Client: This site on a PIN domain nuclease from Pseudomonadota mixes greasy side chains with acidic and basic ones. How does a 65-residue minibinder cover the nonpolar surface while giving the charges suitable partners?

The target is: MLLLDTHILVWLDQGSDLLGNRARRTIEAAYLREEVGVAAVSFWEIGTLIEQERLEFAGVLHEWRVALLNTGFIEIPPDGAIALTAVSLKNFLGDPVDRLIAATTLAEEARLVTADDRLLGHRSIRTINGMI

The starting binder is: RRLRFDFPDTDDPAELRRESKRRFKAFVREARAAGLNFSEALKLRRAGHPRYLIRMEEERRRRGQ

The predicted pose of the binder on its target:
Amino acid sequence: MLLLDTHILVWLDQGSDLLGNRARRTIEAAYLREEVGVAAVSFWEIGTLIEQERLEFAGVLHEWRVALLNTGFIEIPPDGAIALTAVSLKNFLGDPVDRLIAATTLAEEARLVTADDRLLGHRSIRTINGMI
Amino acid sequence: RRLRFDFPDTDDPAELRRESKRRFKAFVREARAAGLNFSEALKLRRAGHPRYLIRMEEERRRRGQ
Repeated sequence: MLLLDTHILVWLDQGSDLLGNRARRTIEAAYLREEVGVAAVSFWEIGTLIEQERLEFAGVLHEWRVALLNTGFIEIPPDGAIALTAVSLKNFLGDPVDRLIAATTLAEEARLVTADDRLLGHRSIRTINGMI
Repeated sequence: RRLRFDFPDTDDPAELRRESKRRFKAFVREARAAGLNFSEALKLRRAGHPRYLIRMEEERRRRGQ
């Protein structure tokens, strides 16, 4: 499974050039195998960015989420084990959302598509560079 | 006989989701063959499900083979 970091999901949806062409093709191939997931907490992060006017978003966020899931993306909700894993991550100075996404990646035995250098360098998290 | 090209004749949400996913996966494969990337396919999906097949065919002709 590929898990998409929040900024990767946003870049994919917008068609942003910040998402690398190799990453875009890798996500497409995984999608066709029904192997692309998103942590549920990413929708909280997107909602927070919209509320803070740090992300421009047209339309209704909940309808967008429903459309994504109906397209075939897999939503991974956190559970207590994910929450406690997120607390216990060592050598990682991420905010709570970053830690929950990393913990979700570990729980799913997934690879995280990300452009965050702290995650790309983390030895415990399997990652794919979202910028290439 | 009336043509039902979009979705099955059912109100079951799970069946409608399975059909929607199946149709979009087929579209993604055709979009790649027409030179569209995955983000472009997603944008056409959002613009309107009844029309993305038409737009895909137009794009294939515009880009050639």

Consultant: It has to match both shape and charge, since burying an unpaired charge is costly. All structures and outcomes here are computed, not measured. Each round mutates the parent, meaning the best design so far.

Client: Do V28->I and N37->I improve or worsen binding? Binder V28 rests on target E28, Y31 and L32, and loop residue N37 on target R24.

Consultant: They worsen predicted binding greatly, and the parent stays. No reliable complex emerges. Isoleucine may crowd position 28 or suit the loop poorly, but the effects cannot be separated.

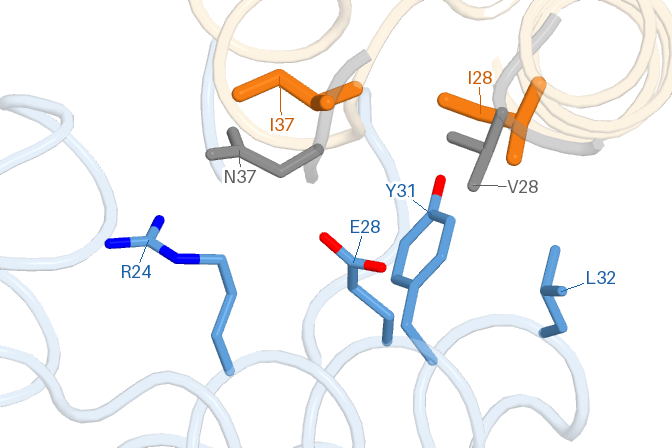
V28->I and N37->I near target R24, E28, Y31 and L32, with old side chains gray, new ones orange and target residues blue. Each close-up shows one of several predicted models, with close polar atoms joined by dashes; the discussion ignores those that don't recur across predictions.

Client: Is L42->A with K43->R better, worse or a tie? On the binder's second helix, L42 touches target L12 and F73, while K43 has no steady partner.

Consultant: Far worse, by prediction. The binder's placement becomes uncertain. Alanine probably leaves a hollow over that nonpolar patch, though the arginine could contribute too.

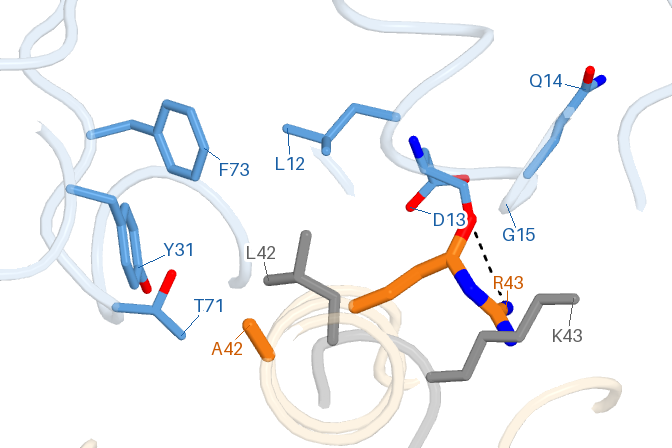
L42->A and K43->R near target L12, D13 and F73.

Client: With N37->E and R46->K, does the binder hold on as well? N37 meets target R24, and R46 forms a salt bridge with target D13.

Consultant: No, it is predicted to hold far less well, with no dependable arrangement. Both new charges look complementary to the target, so side-chain reach and shape may matter as well.

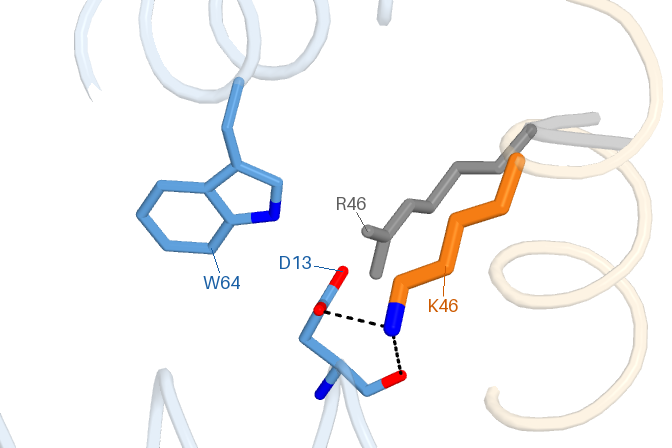
R46->K beside target D13 and W64.

Client: What would you expect from R32->W and F38->N? Binder R32 pairs with target E28 near the like-charged target R25, and F38 nestles among target L12, I27, E28, Y31 and F73.

Consultant: Expect much weaker binding. There are no trustworthy new contacts to read, but small, polar asparagine seems a poor substitute for a ring in that largely hydrophobic pocket. Tryptophan also cannot keep the salt bridge.

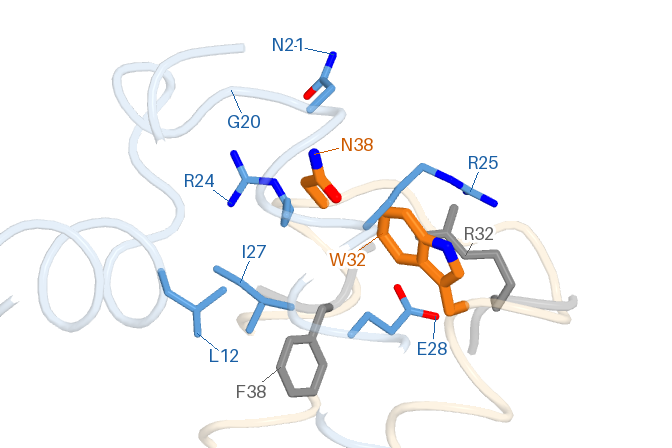
R32->W and F38->N, overlaid on the parent's pose, near target L12, R25, I27 and E28.

Client: What happens with R32->Y and S39->E? R32 has that bridge to target E28, and S39 hydrogen-bonds to target R24 and the backbone of target L12.

Consultant: Predicted binding decreases sharply, and no clear docking remains. Glutamate may be too long for serine's place and cannot donate a hydrogen bond, while tyrosine gives up the charge pairing.

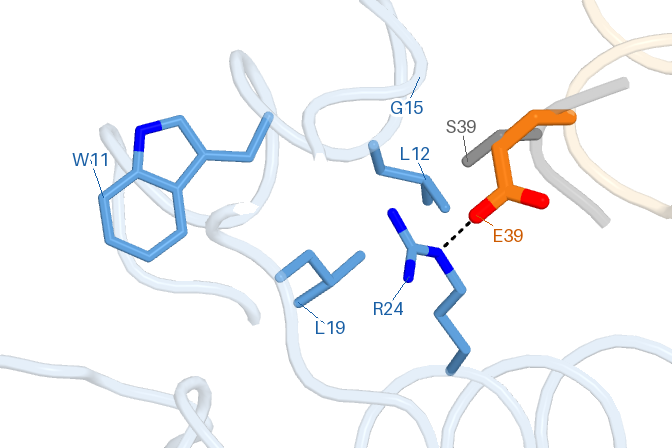
S39->E near target W11, L12 and R24.

Client: Do R17->L and R45->Y help or hurt? Binder R17 lies against target N70, and R45 only grazes target T71.

Consultant: They hurt predicted binding badly, leaving the complex unresolved. Those modest original contacts do not explain so large a loss.

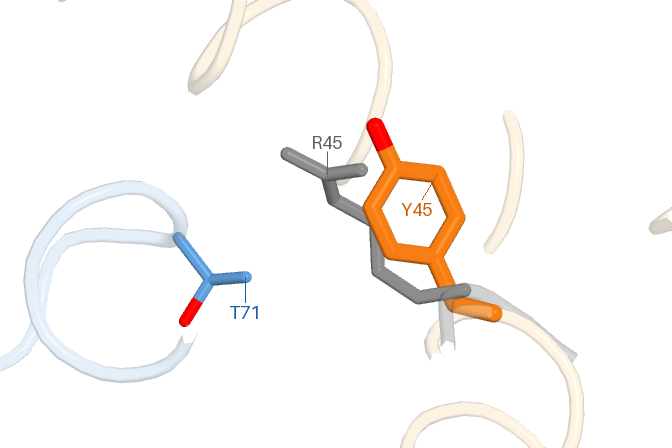
R45->Y beside target T71.

Client: How would you tag N37->D with S39->N: better, worse or tie? Both original residues meet target R24, and S39 also bonds to the target's L12 backbone.

Consultant: Far worse in the prediction, without a credible bound structure. Even these conservative mutations may upset the geometry where the binder's loop enters its second helix.

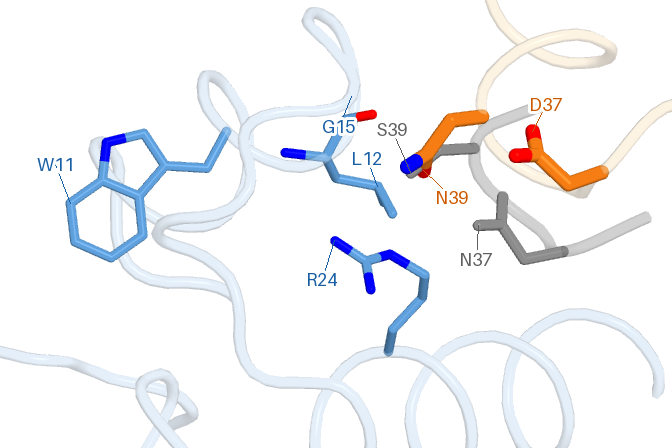
N37->D and S39->N near target L12, G15 and R24.

Client: Does the grip survive F24->L and K43->R? Binder F24 sits against target Y31 and T71, and K43 has no lasting contact.

Consultant: The modelled grip is weaker, and the binder's position is doubtful. Leucine may not span the surface that the ring covers, although K43->R is never seen alone and cannot be assumed harmless.

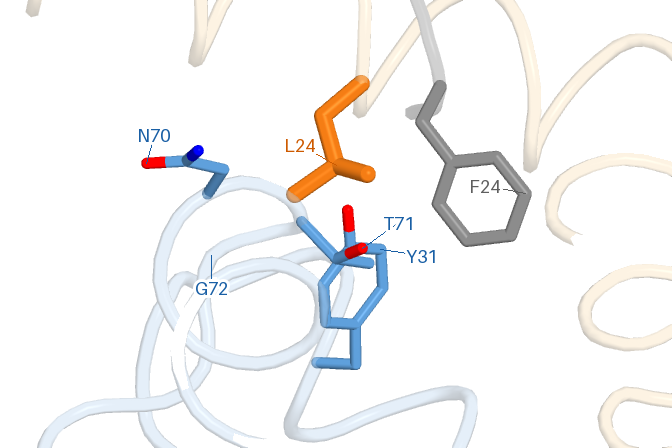
F24->L, overlaid on the parent's pose, near target Y31 and T71.

Client: What should I expect of R45->Q and R46->G? R45 brushes target T71, and R46 pairs with target D13.

Consultant: Expect much weaker binding, with no settled pose. Glycine cannot make the salt bridge and may also loosen the helix. Glutamine's share is unclear.

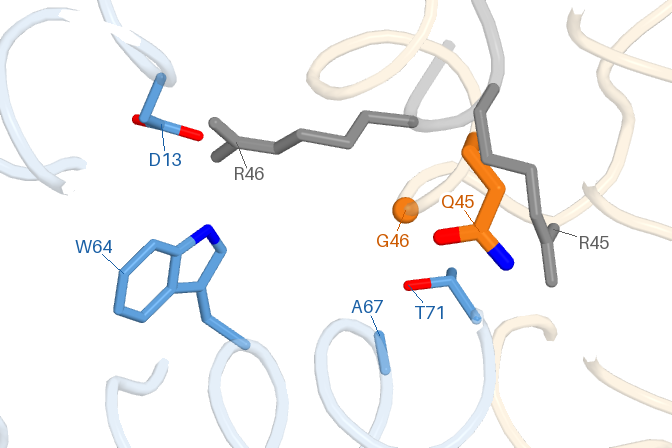
R45->Q and R46->G near target D13, W64, A67 and T71.

Client: Suppose K25->R comes with R32->F. Binder K25 touches target Y31 and L32, bonds to the L32 backbone and pairs with target E34, while R32 pairs with target E28.

Consultant: Computed binding decreases, and the new contacts are uncertain. Arginine keeps the charge but may not fit lysine's bonding geometry, and phenylalanine offers target E28 no countercharge.

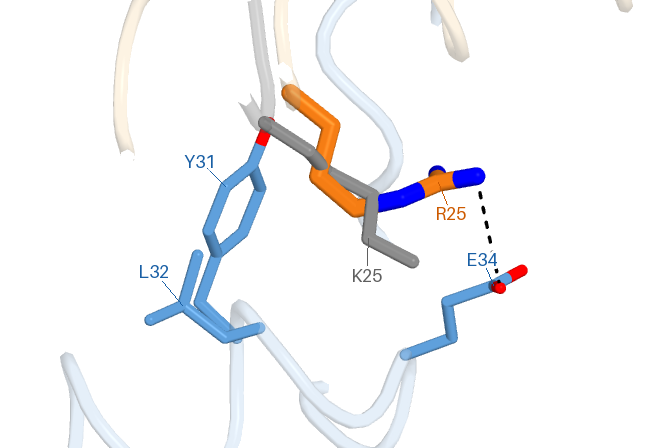
K25->R beside target Y31, L32 and E34.

Client: Do N37->Q and L42->W improve or worsen things? N37 leans on target R24, and L42 on target L12 and F73.

Consultant: They worsen predicted binding, and no convincing fit appears. Together with the alanine variant, this hints that position 42 suits a medium-sized side chain, though both came with a second mutation.

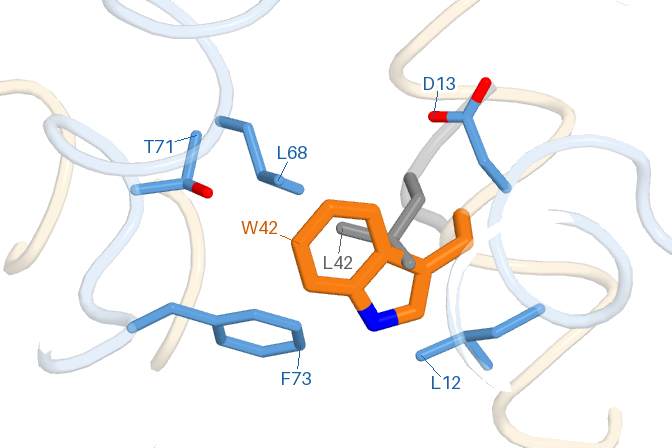
L42->W near target L12, L68 and F73.

Client: Better, worse or tie for R32->L with F38->I? R32 bridges to target E28, and F38 occupies the pocket around target L12, I27 and F73.

Consultant: Worse, as modelled, so the starting design is still the parent. Without a reliable structure, I can only infer that branched isoleucine replaces the flat ring poorly, that the lost bridge matters, or both.

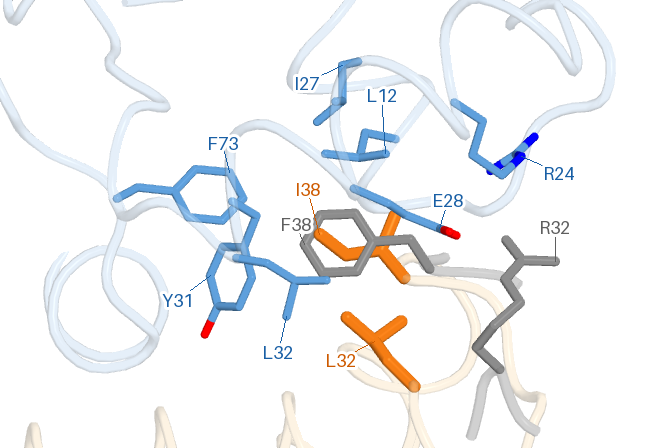
R32->L and F38->I near target L12, I27, E28, Y31 and F73.

Client: Does the binder hold on as well with D6->E and H49->W? Neither D6, in a loop, nor H49, on the second helix, touches the target consistently.

Consultant: Yes, and it is predicted to hold far better, so both mutations enter the parent. W49 lies against target E63, V66 and A67 and hydrogen-bonds to E63. Elsewhere, binder F7 reaches target T71, S20 meets target N70, and K21 gains a backbone-to-backbone hydrogen bond with N70.

Tryptophan offers a broad nonpolar face and a hydrogen-bond donor, which plausibly suits this partly greasy, partly acidic patch. E6 still has no steady partner, but an indirect contribution cannot be excluded.

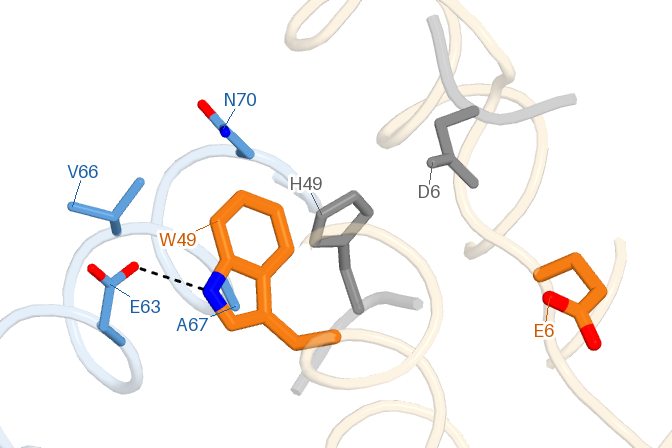
H49->W and D6->E, with the old binder overlaid on the new pose, and target E63, V66, A67 and N70.

Client: What would you expect from K21->Q and R29->D? Besides that backbone bond, K21 touches target T71 and G72 and forms a salt bridge with target E34. R29 rests on target L32.

Consultant: Expect far weaker binding than the new parent's, with no well-defined complex. Removing two positive charges and adding a negative one probably suits the area around target E28 and E34 poorly.

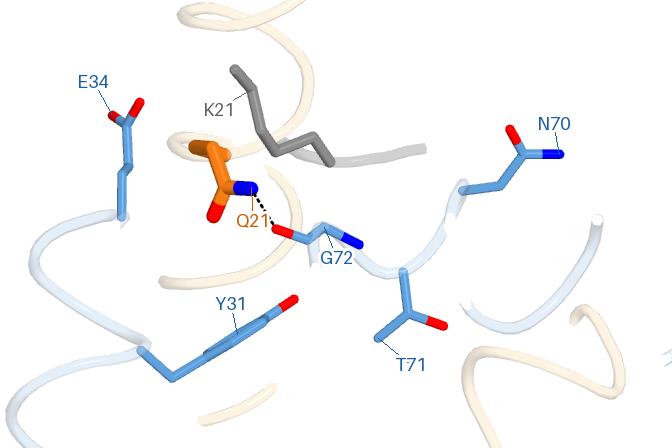
K21->Q near target E34, N70, T71 and G72.

Client: What happens with F24->V and S39->E? F24 covers target Y31 and T71, and S39 bonds to target R24 and the L12 backbone.

Consultant: Predicted binding falls steeply, and the binder cannot be placed with confidence. Valine probably covers too little surface. Glutamate at 39 again accompanies a loss, despite the positive target R24 nearby.

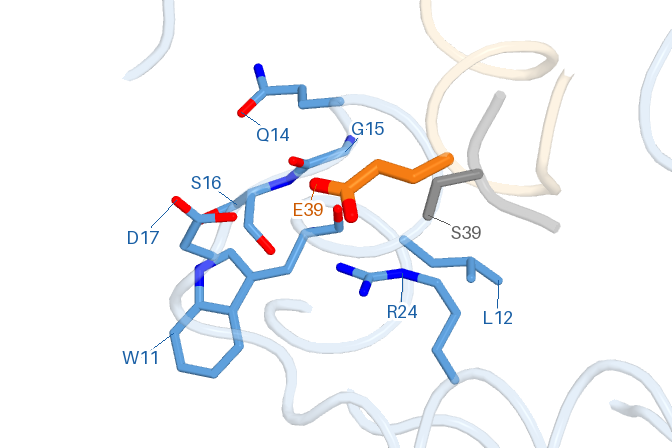
S39->E, overlaid on the parent's pose, near target L12, G15 and R24.

Client: Do S20->M and K25->E improve or worsen binding? S20 touches target N70, and K25 engages target Y31, L32 and E34.

Consultant: They greatly worsen predicted binding. M20 still touches target N70. E25 keeps target Y31, but loses the salt bridge and the L32 backbone bond, and puts a negative charge beside target E34. Binder F7 and K21 slip off target T71, and L42 off target F73, although R46 gains a bond to the target's D13 backbone. Repulsion replacing attraction is the likely cause, but methionine's effect is not isolated.

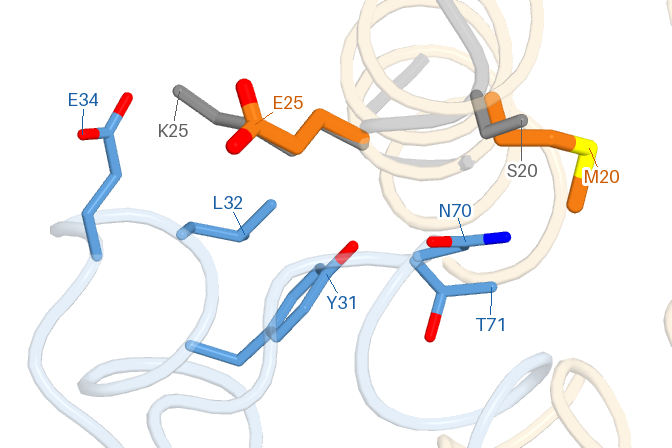
S20->M and K25->E near target Y31, L32, E34 and N70.

Client: Is F24->V with S39->M better, worse or a tie? Again, F24 meets target Y31 and T71, and S39 bonds to target L12 and R24.

Consultant: Far worse by prediction, with the docking left in doubt, so the parent stays. Glutamate, asparagine and methionine are all larger than serine and lack its hydroxyl, which may be their shared problem. Here, though, valine could account for the loss by itself.

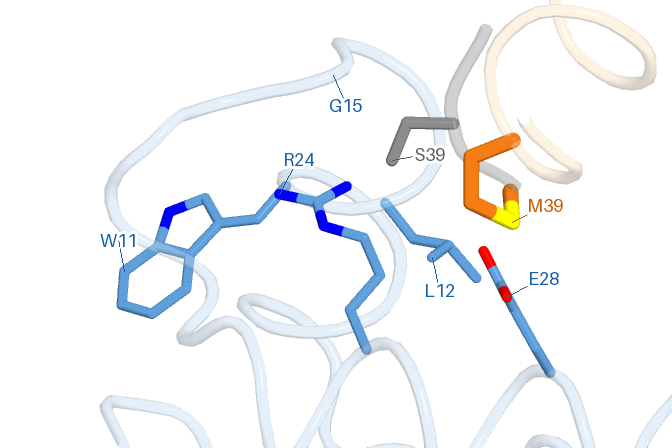
S39->M near target L12, R24 and E28.

Client: Does the binder hold on as well with S20->G and R45->M? S20 touches target N70, and in this parent R45 lies along target A67, L68 and T71.

Consultant: Yes, and even better in the prediction, so both are kept. M45 meets the same target residues, while G20 only skims target N70 and T71. Binder F5 gains target T71 and F7 gains target A67, while R17 leaves target N70. Methionine may cover this mostly nonpolar patch without burying a charge, and glycine may let its neighbours settle closer. Neither can take sole credit.

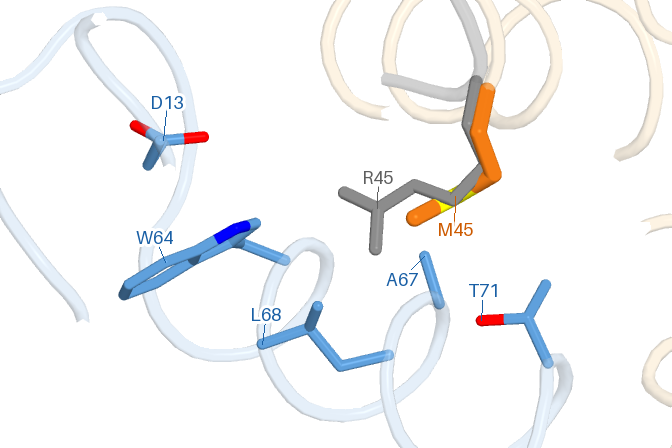
R45->M near target A67, L68 and T71.

Client: Which design comes out best overall?

Consultant: The one carrying D6->E, S20->G, R45->M and H49->W. It is predicted to bind far better than the start, and its modelled interface is confident.

Its sequence is: RRLRFEFPDTDDPAELRREGKRRFKAFVREARAAGLNFSEALKLMRAGWPRYLIRMEEERRRRGQ

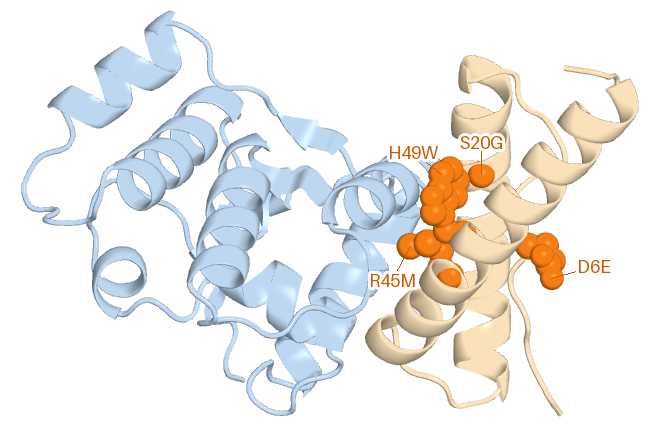
The whole final complex, with the target pale blue, the binder pale orange and side chains that differ from the start as orange spheres.

Client: So what does this target want from a binder?

Consultant: The predictions favor a well-fitted nonpolar centre, although paired mutations make each position's role an inference. That means aromatic rings at binder F24 and F38 around target Y31, compact V28 beside them, and medium-sized L42 over target L12 and F73. They also favor extending the cover along the target's helix from E63 to T71, with a large aromatic donor at binder 49, a flexible nonpolar chain at 45 and little bulk at 20, joined by binder F5 and F7.

Around that centre, they favor positive partners for the target's acids: binder K21 and K25 for E34, R32 for E28, and R46 for D13. Small, polar N37 and S39 suit the area by target R24. They argue against acidic residues facing target E34, shrinking the central rings, enlarging position 39, and trading salt bridges for hydrophobic bulk.